Student: The target is a bacterial DNA-binding transcriptional regulator, possibly just one domain of it: MKRRDTGRPATAADESARRAEAQTELARALAAVADPDQMTAFLIDLCTPAELEALADRWSVVPLLADGVSYRQVHEQTGVSVTTVGRVARSLEHGTGGYRQVLEQCRGELEQNREAALARDHSEAGPGPGDPTLRHTRGAQPATG

The starting binder is an antibody Fv: VH: QVQLQESGPGLVKPSETLSLTCTVSGFSISKYVYHWVRQAPGKGLEWLGVIYRLGKAYYNTPFTSRLTISVDTSKNQFSLKLSSVTAADTAVYYCARADLLALDHWGQGTLVTVSS VL: EIVLTQSPDFQSVTPKEKVTITCRASQSVEDAVHWYQQKPDQSPKLLIKHASTLYSGIPSRFSGSGSGTDFTLTINSLEAEDAATYYCQQPFSYPFTFGQGTKLEIK

The two are predicted to dock like this:
Amino acid sequence: MKRRDTGRPATAADESARRAEAQTELARALAAVADPDQMTAFLIDLCTPAELEALADRWSVVPLLADGVSYRQVHEQTGVSVTTVGRVARSLEHGTGGYRQVLEQCRGELEQNREAALARDHSEAGPGPGDPTLRHTRGAQPATG
Amino acid sequence: QVQLQESGPGLVKPSETLSLTCTVSGFSISKYVYHWVRQAPGKGLEWLGVIYRLGKAYYNTPFTSRLTISVDTSKNQFSLKLSSVTAADTAVYYCARADLLALDHWGQGTLVTVSS
Amino acid sequence: EIVLTQSPDFQSVTPKEKVTITCRASQSVEDAVHWYQQKPDQSPKLLIKHASTLYSGIPSRFSGSGSGTDFTLTINSLEAEDAATYYCQQPFSYPFTFGQGTKLEIK
């Protein structure tokens, strides 16, 4: 952004406009990267380790909630706090649709991750005779038969 | 539009197996998660269990020894079998679709009476 | 297992009044409470998701609030068609549980 010194301090509206422009430019940079390995490298450079962990935690919750995994089971599978799980759920319901759109685009990879998480879910289940284990099947490719 | 329809015998003898099918139309059954809920005459709603995409199920604790929920994706159907029924199993049985843990579509329900 | 206790069990109400139904959970469920309406001889119908989100197609006179253990369904300016039994339900932990129901009748 090019600034001109007018002898007047920046207003709250000027600051808001600069933040929105910076956010848009970041979004363009992210959208320019199609390869997951390149995106991982970019995110590692862009984020502190704590920031990246928080982002990854929130994302890990999205497909599980969409698949019908309870808050408690999401916590047990991911280690993400139930409070954070609840915040992600509210964003899925009330947000901009960003989570839902990305989930639809990533359906195949997310299905594999949910299947691995559901395999760990066995300890919460109250299985019946002949004994299907508890699994969550939301957003995955159909089970044949 | 998503529609769910329960079908099966309305009368089952004690000690036999209650068997119901829910037929889903409007979408592939594999896109959502499906539940069974029942309601005894004059009583409240009782959750029975859920079936996940790969055919795994979770059952409410009192039913773990008697209840089986299964899916047939080729017929766009999922099913309930409850063995060793008694008069206490007389109820209206509902199938339901879940989205983000909310049961947003329900079948019309089918009454199953357990009587000699 | 999480027990949901509704209050009142039954209420006779006058049209146009404000009606409040409560649901208390035996442990914190965050905002994970859904509300359903069931009219006589009909299937349940989803009203409110995640404590406060109005489901698509539900009239705006319905609203929900609460978090943790205490939740409220409110009907602002009751209509005759709102005579039904109302259930809260938690998806916080399996097994899912329902409240015992609250029946509303029109005076």
């Amino acid at each position: 952004m090019k600034r001109r010194d007018t002898g007047r301090p920046a207003t709250a509206a000027d600051e808001s406009a600069r933040r929105a422009e910076a956010q848009t430019e970041l979004a363009r940079a992210l959208a320019a990267v199609a390869d997951p390995d390149q995106m991982t490298a970019f995110l590692i450079d862009l984020c502190t380790p704590a920031e990246l962990e928080a982002l990854a935690d929130r994302w890990s919750v999205v497909p599980l909630l969409a698949d019908g995994v309870s808050y408690r089971q999401v916590h047990e599978q991911t280690g993400v706090s139930v409070t954070t799980v609840g915040r992600v759920a509210r964003s899925l319901e009330h947000g901009t649709g960003g989570y839902r759109q990305v989930l639809e685009q990533c359906r195949g990879e997310l299905e594999q991750n949910r299947e691995a998480a559901l395999a760990r879910d066995h300890s919460e289940a109250g299985p019946g005779p002949g004994d299907p284990t508890l699994r969550h099947t939301r957003g995955a490719q159909p089970a044949t038969g | 539009q998503v529609q769910l329809q329960e079908s099966g015998p309305g009368l089952v003898k004690p000690s036999e197996t209650l068997s119901l099918t829910c037929t889903v139309s409007g979408f592939s059954i594999s896109k959502y998660v499906y539940h069974w809920v029942r309601q005894a005459p004059g009583k409240g709603l009782e959750w029975l269990g859920v079936i996940y995409r790969l055919g795994k199920a979770y059952y409410n604790t009192p039913f773990t020894s008697r209840l089986t929920i299964s899916v047939d994706t080729s017929k766009n159907q999922f099913s309930l079998k409850l063995s060793s029924v008694t008069a206490a199993d007389t109820a209206v049985y509902y199938c339901a679709r879940a989205d983000l843990l909310a049961l947003d579509h329900w079948g019309q329900g089918t009454l199953v009476t357990v009587s000699s | 297992e999480i027990v949901l206790t509704q209050s009142p069990d039954f209420q006779s109400v006058t049209p146009k009044e404000k009606v409040t139904i409560t649901c208390r959970a035996s442990q914190s469920v965050e905002d994970a409470v859904h509300w359903y309406q069931q009219k006589p001889d009909q299937s349940p119908k989803l009203l409110i998701k995640h404590a406060s989100t109005l489901y698509s197609g539900i009239p705006s006179r319905f609203s929900g609030s609460g978090s943790g253990t205490d939740f409220t369904l409110t009907i602002n300016s009751l209509e005759a068609e709102d005579a039904a039994t109302y259930y809260c339900q938690q998806p916080f932990s399996y097994p899912f549980t329902f409240g015992q129901g609250t029946k509303l009748e029109i005076k």

Where do they meet?

Tutor: All structures and binding changes here are computed, not measured. Numbering is sequential along each chain, with no antibody scheme. The site spans helices and loops, including a target stretch from Leu65 through Gly68 to Tyr71 and Arg72, along with Val82, Arg90, Leu92, Glu93 and Arg100.

Initially, heavy-chain Leu100 rests against target Leu92, Glu93 and Arg100. Heavy-chain Leu101 and light-chain Ala32 both touch target Tyr71, while light-chain Phe92 makes backbone hydrogen bonds with target Tyr71 and Arg72. This design is our reference until a step improves on it.

Student: What does heavy-chain Arg53→Lys do in CDR-H2?

Tutor: It is predicted to be tolerated, with no clear gain, so the reference stays. The arginine has no stable partner. In a shifted pose, lysine forms a salt bridge with target Asp67 but also approaches the positive target Arg107, so attraction and repulsion may cancel.

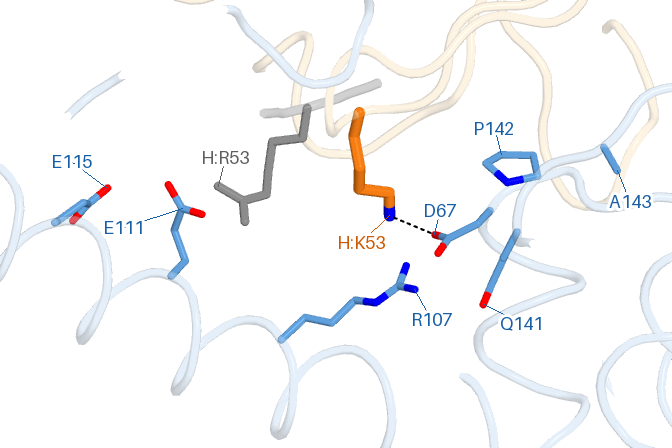
Heavy-chain Arg53→Lys, with the old side chain gray, the new one orange, and target residues including Asp67 and Arg107 blue. These views use one predicted model apiece and draw its polar contacts as dashes; some don't hold up in repeat predictions, and the text doesn't count them.

Student: And heavy-chain Arg53→Lys + Tyr58→Asn + Leu100→Phe + light-chain Tyr94→Trp?

Tutor: Predicted affinity is about unchanged, and none is kept. Heavy-chain Phe100 reaches target Leu65 and Ala66 while giving up Glu93. Heavy-chain Lys53 only grazes the target, and position 58 still has no lasting contact. Light-chain Trp94 lacks tyrosine's hydrogen bond to the target Gly68 backbone, and light-chain Phe92 and Ser93 also lose hydrogen bonding. Added packing may be offset by these polar losses.

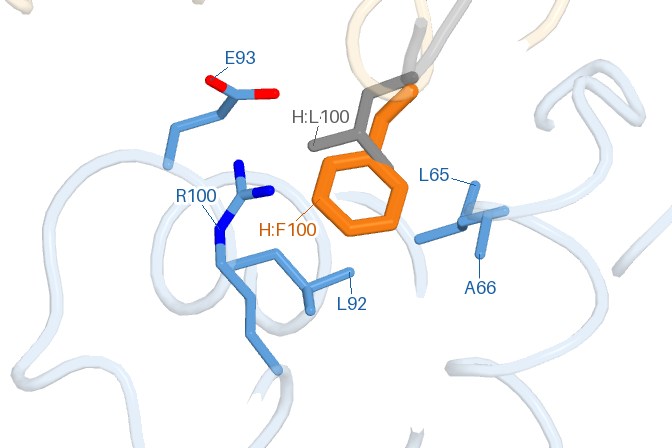
Heavy-chain Leu100→Phe beside target Leu65, Ala66, Leu92, Glu93 and Arg100.

Student: What about light-chain Glu30→Asp in CDR-L1?

Tutor: Predicted affinity falls sharply, so it is set aside. Glutamate lies against target Val82, and aspartate keeps the charge with a shorter reach. No reliable binding arrangement emerges, however, so the contacts cannot explain so large an effect.

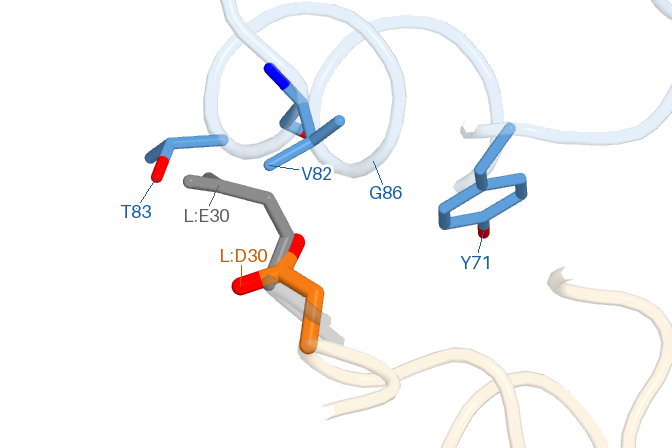
Light-chain Glu30→Asp with target Tyr71, Val82, Thr83 and Gly86.

Student: And light-chain Ala32→Gly in the same loop?

Tutor: That is predicted to be very damaging and is dropped. Alanine's methyl group sits against target Tyr71. The variant cannot be placed with confidence, but glycine plausibly both removes that packing and loosens the loop.

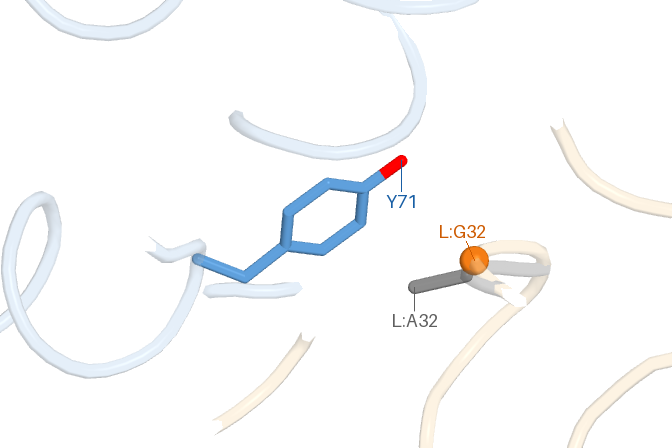
Light-chain Ala32→Gly near target Tyr71, with the variant overlaid on the earlier pose.

Student: How does light-chain Asp31→Gln fare?

Tutor: It is expected to leave affinity much the same, so the reference stands. Aspartate hydrogen-bonds to target Tyr71 and forms a salt bridge with Arg90. Glutamine, in a shifted pose, simply hydrogen-bonds to Arg90. This suggests that a neutral polar group can serve here.

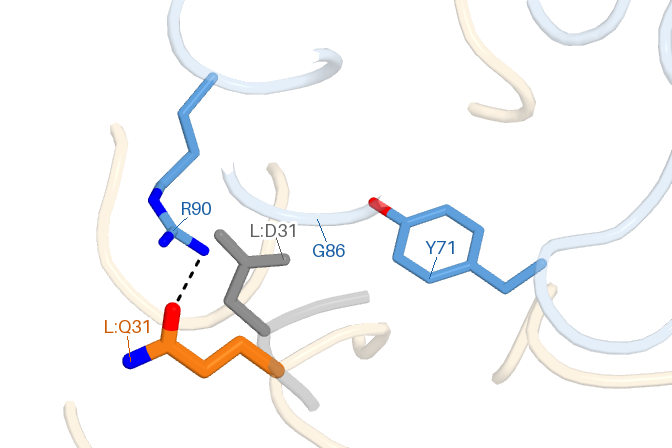
Light-chain Asp31→Gln with target Tyr71, Gly86 and Arg90.

Student: What of heavy-chain Gly55→Tyr + Ala57→Trp + light-chain Ala32→His + Ser93→Asp?

Tutor: This variant is predicted to bind far more weakly and is discarded. Neither heavy-chain position had a persistent contact, whereas light-chain Ala32 touched target Tyr71 and light-chain Ser93 hydrogen-bonded to target Arg72. Histidine might crowd Tyr71, but with four mutations and no dependable pose, none can be singled out.

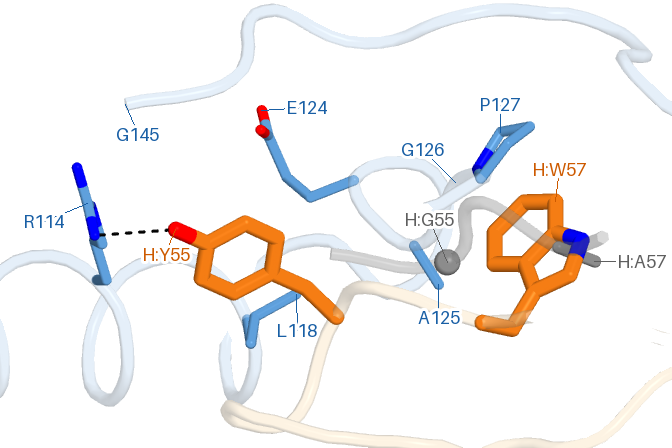
Heavy-chain Gly55→Tyr + Ala57→Trp with target residues including Arg114, Leu118 and Glu124.

Student: What happens with heavy-chain Tyr52→Leu + light-chain Glu30→Asp?

Tutor: Predicted affinity rises, and this becomes the reference. Heavy-chain Tyr52 only brushed target Asp67 and Gly68, whereas leucine settles against Gly68, where the absence of a side chain allows a close approach. Light-chain Asp30 makes just glancing contacts around target Val82. As the pose moves, heavy-chain Arg53 meets target Asp67, heavy-chain Leu100 reaches target Leu65, and light-chain Tyr94 hydrogen-bonds to the target Ser70 backbone. Asp30 alone was unfavorable, so its effect seems to depend on context.

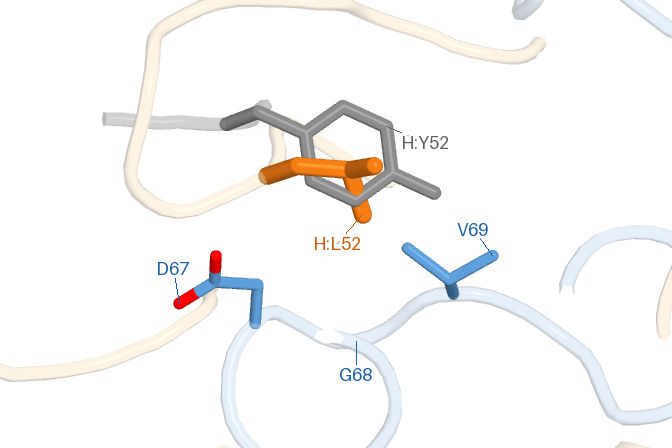
Heavy-chain Tyr52→Leu by target Asp67, Gly68 and Val69, with the old binder overlaid on the new pose.

Student: And light-chain Asp31→Ser + Ser93→Asp?

Tutor: The pair is predicted to be tolerated, but is not carried forward. Light-chain Ser31 hydrogen-bonds to target Arg90, giving up the salt bridge and the bond to Tyr71. In CDR-L3, Asp93 adds a salt bridge with target Arg72. One charge pair replaces another, though this step cannot separate their effects.

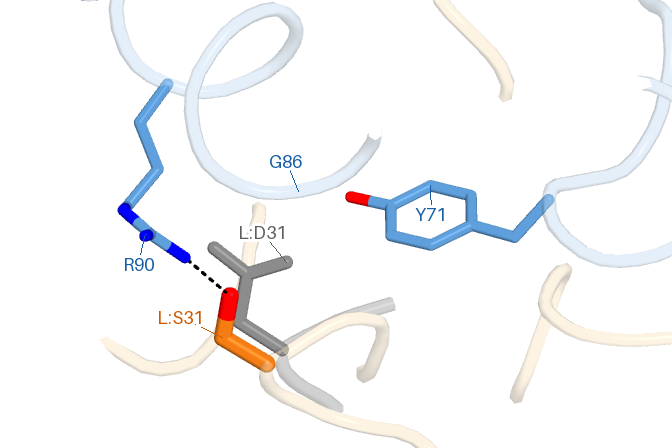
Light-chain Asp31→Ser beside target Tyr71, Gly86 and Arg90.

Student: What about heavy-chain Leu100→Asp + Leu101→Ile in CDR-H3?

Tutor: They are expected to reduce affinity greatly and are not kept. Heavy-chain Leu100 lay against target Leu65, Ala66 and Leu92, beside Glu93. Aspartate would bring a charge onto that greasy patch, next to another acid. Isoleucine's branching could also disturb the fit against target Gly68 and Tyr71. Without a trustworthy pose, both explanations are conjecture.

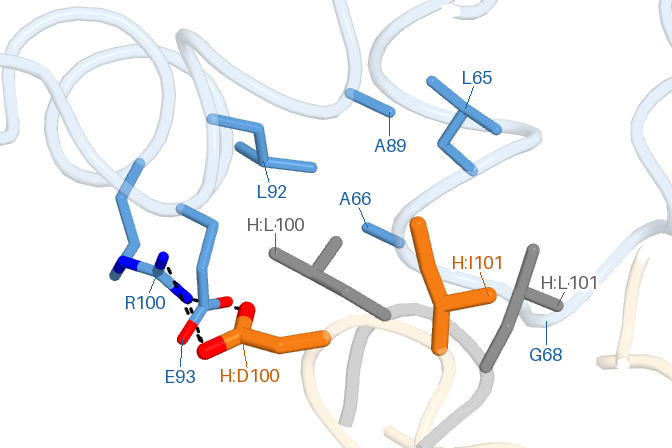
Heavy-chain Leu100→Asp + Leu101→Ile with target residues including Leu65, Gly68, Leu92 and Glu93.

Student: And heavy-chain Leu52→Phe + Leu100→Phe + light-chain Lys49→His + Ser93→Asp?

Tutor: This combination is predicted to bind more tightly, and all four enter the reference. Heavy-chain Phe52 stays against target Gly68, and heavy-chain Phe100 covers target Leu65, Ala66, Leu92 and Arg100, a largely nonpolar surface that should suit a ring. Light-chain Asp93 pairs with target Arg72. In the light-chain framework, His49 loses lysine's salt bridge to target Glu93 but also avoids its like-charge approach to Arg100. The pose shifts as well, and the credit belongs to the set.

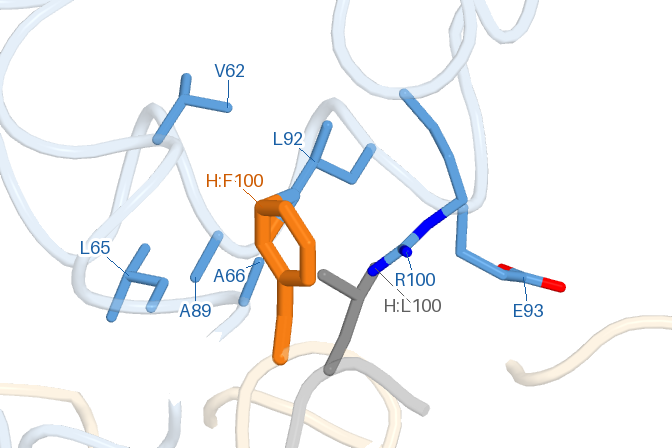
Heavy-chain Leu100→Phe among target residues including Val62, Leu65, Ala66, Leu92 and Arg100.

Student: What does light-chain Ala32→Gly do in this background?

Tutor: Predicted affinity again falls steeply, so alanine stays. Once more the pose is uncertain. The same result in two backgrounds supports a need for the methyl against target Tyr71, for alanine's stiffer backbone, or for both.

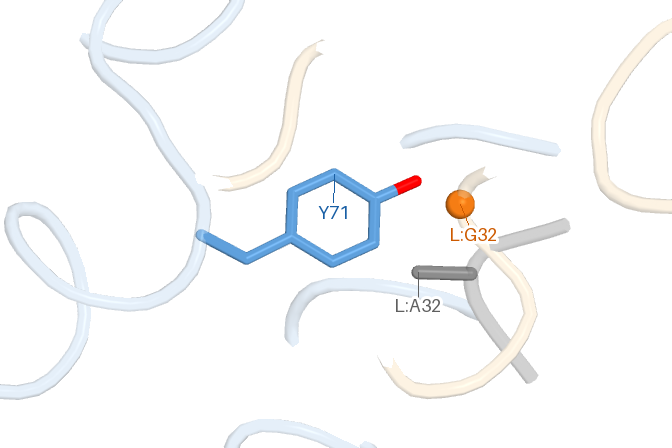
Light-chain Ala32→Gly beside target Tyr71.

Student: And light-chain Asp31→Ser by itself?

Tutor: It is predicted to be advantageous and joins the reference. Serine exchanges the salt bridge with target Arg90 for a hydrogen bond and loses the bond to Tyr71. However, in the adjusted pose, light-chain Asp30 hydrogen-bonds to target Thr83, and the light-chain Phe92 backbone to target Ser70, although some packing is lost elsewhere. The smaller residue may let its neighbors seat better in this background.

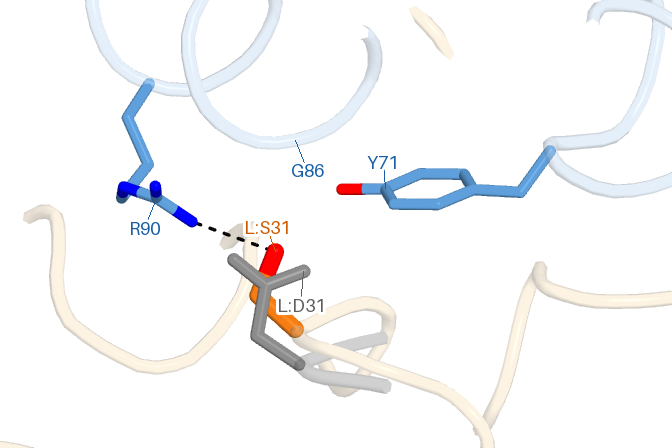
Light-chain Asp31→Ser with target Tyr71, Gly86 and Arg90.

Student: How about heavy-chain Arg53→Trp?

Tutor: That mutation is expected to reduce affinity substantially, so arginine remains. By now it forms a salt bridge with target Asp67, despite lying against Arg107. Tryptophan instead touches target Ala66 and Arg100, and the shifted binder loses heavy-chain Val33's contact with target Asp67 and heavy-chain Leu101's with target Leu65 and Gly68. The new contacts apparently cannot repay the lost charge pair and packing.

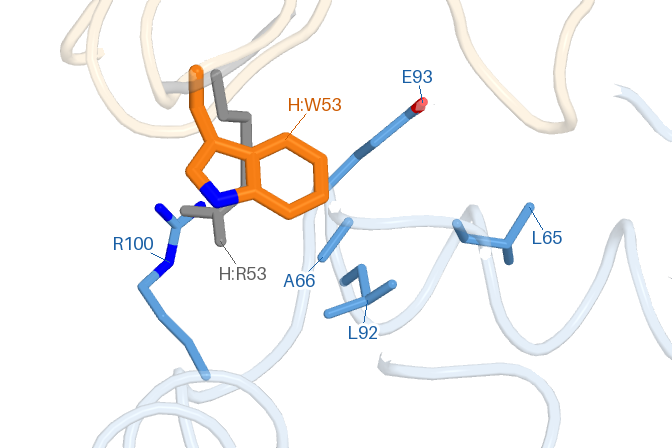
Heavy-chain Arg53→Trp with target residues including Ala66 and Arg100, the old binder overlaid on the new pose.

Student: And heavy-chain Leu101→Phe?

Tutor: It is predicted to bind much more weakly and is rejected. Leucine fits against target Leu65 and the stretch from Gly68 to Tyr71. A rigid ring may be too bulky there, though no convincing pose is available to show it.

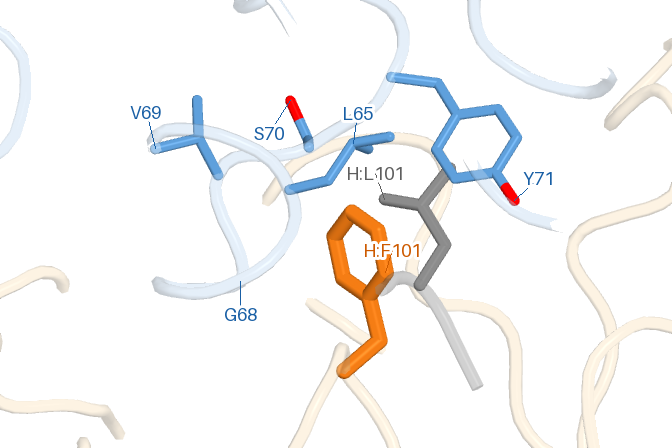
Heavy-chain Leu101→Phe with target Leu65, Gly68, Val69, Ser70 and Tyr71.

Student: What does heavy-chain Arg97→Leu do?

Tutor: It is predicted to be highly damaging, and the reference holds. Neither residue keeps contact with the target, so direct interactions do not explain this. Yet the pose moves, heavy-chain Leu101 leaves target Leu65, and light-chain Ser31 and Phe92 lose hydrogen bonds to target Arg90 and Ser70, respectively. The arginine may support the shape of CDR-H3 from its base.

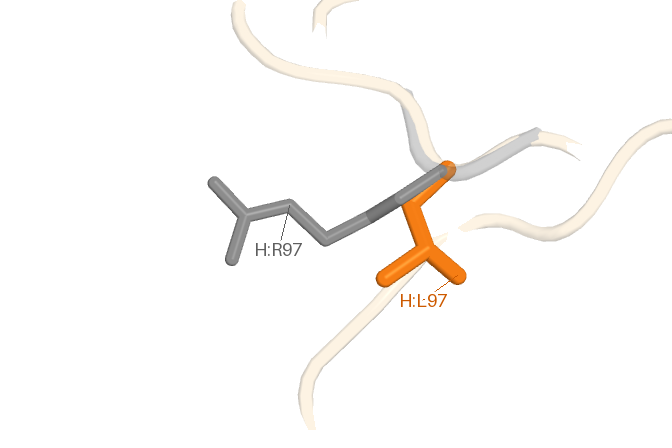
Heavy-chain Arg97→Leu, with the old binder overlaid on the new pose and no target residue near enough to draw.

Student: And heavy-chain Ile29→Val + light-chain Asp30→Glu + Thr53→Val + Tyr94→Phe?

Tutor: Predicted affinity falls a long way, and none is adopted. Heavy-chain position 29 has no steady partner either way, light-chain Glu30 preserves the contacts with target Val82 and Thr83, and light-chain Val53 gains packing against target Arg90 and His94. Light-chain Phe94 still touches target Ser70 but lacks the hydroxyl that bonded to the Gly68 backbone. The shift also brings heavy-chain Asp99 near the like-charged target Glu93. Both are plausible costs, but no mutation is isolated.

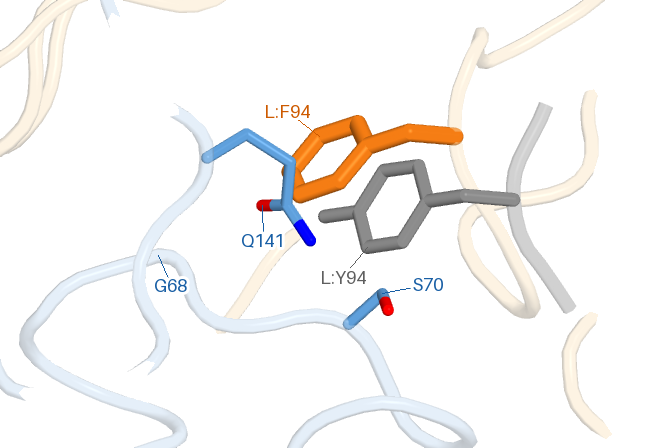
Light-chain Tyr94→Phe with target Gly68, Ser70 and Gln141.

Student: Which design comes out best overall?

Tutor: The one carrying heavy-chain Tyr52→Phe + Leu100→Phe + light-chain Glu30→Asp + Asp31→Ser + Lys49→His + Ser93→Asp. It is predicted to bind far more tightly than the start, with moderate confidence in the modelled interface. Its sequence is: VH: QVQLQESGPGLVKPSETLSLTCTVSGFSISKYVYHWVRQAPGKGLEWLGVIFRLGKAYYNTPFTSRLTISVDTSKNQFSLKLSSVTAADTAVYYCARADFLALDHWGQGTLVTVSS VL: EIVLTQSPDFQSVTPKEKVTITCRASQSVDSAVHWYQQKPDQSPKLLIHHASTLYSGIPSRFSGSGSGTDFTLTINSLEAEDAATYYCQQPFDYPFTFGQGTKLEIK

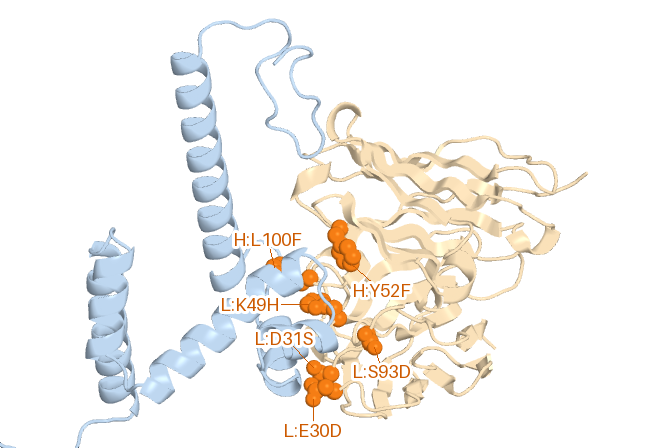
The whole final complex, with the target pale blue, the binder pale orange, and side chains that differ from the start as orange spheres.

Student: So what does this target want from a binder?

Tutor: The predictions favor shape-matched hydrophobic residues in the heavy chain: Phe100 on the patch around target Leu65 and Leu92, Leu101 along target Gly68 to Tyr71, and Phe52 over target Gly68. In the light chain, they favor keeping Ala32, His50 and Phe92 around target Tyr71, along with the backbone hydrogen bonds there, and probably Tyr94's hydroxyl for the target Gly68 backbone.

Polar partners complete the preferred interface. Heavy-chain Arg53 and Asp99 pair with target Asp67 and Arg100, while light-chain Asp93, Ser31 and Asp30 meet target Arg72, Arg90 and Thr83, respectively. Several of these choices succeed only in combinations here, so their separate worth is uncertain.

The predictions argue against glycine at light-chain 32, tryptophan at heavy-chain 53, phenylalanine at heavy-chain 101 and probably an acid at heavy-chain 100. They also favor retaining heavy-chain Arg97, which appears to matter without steadily touching the target.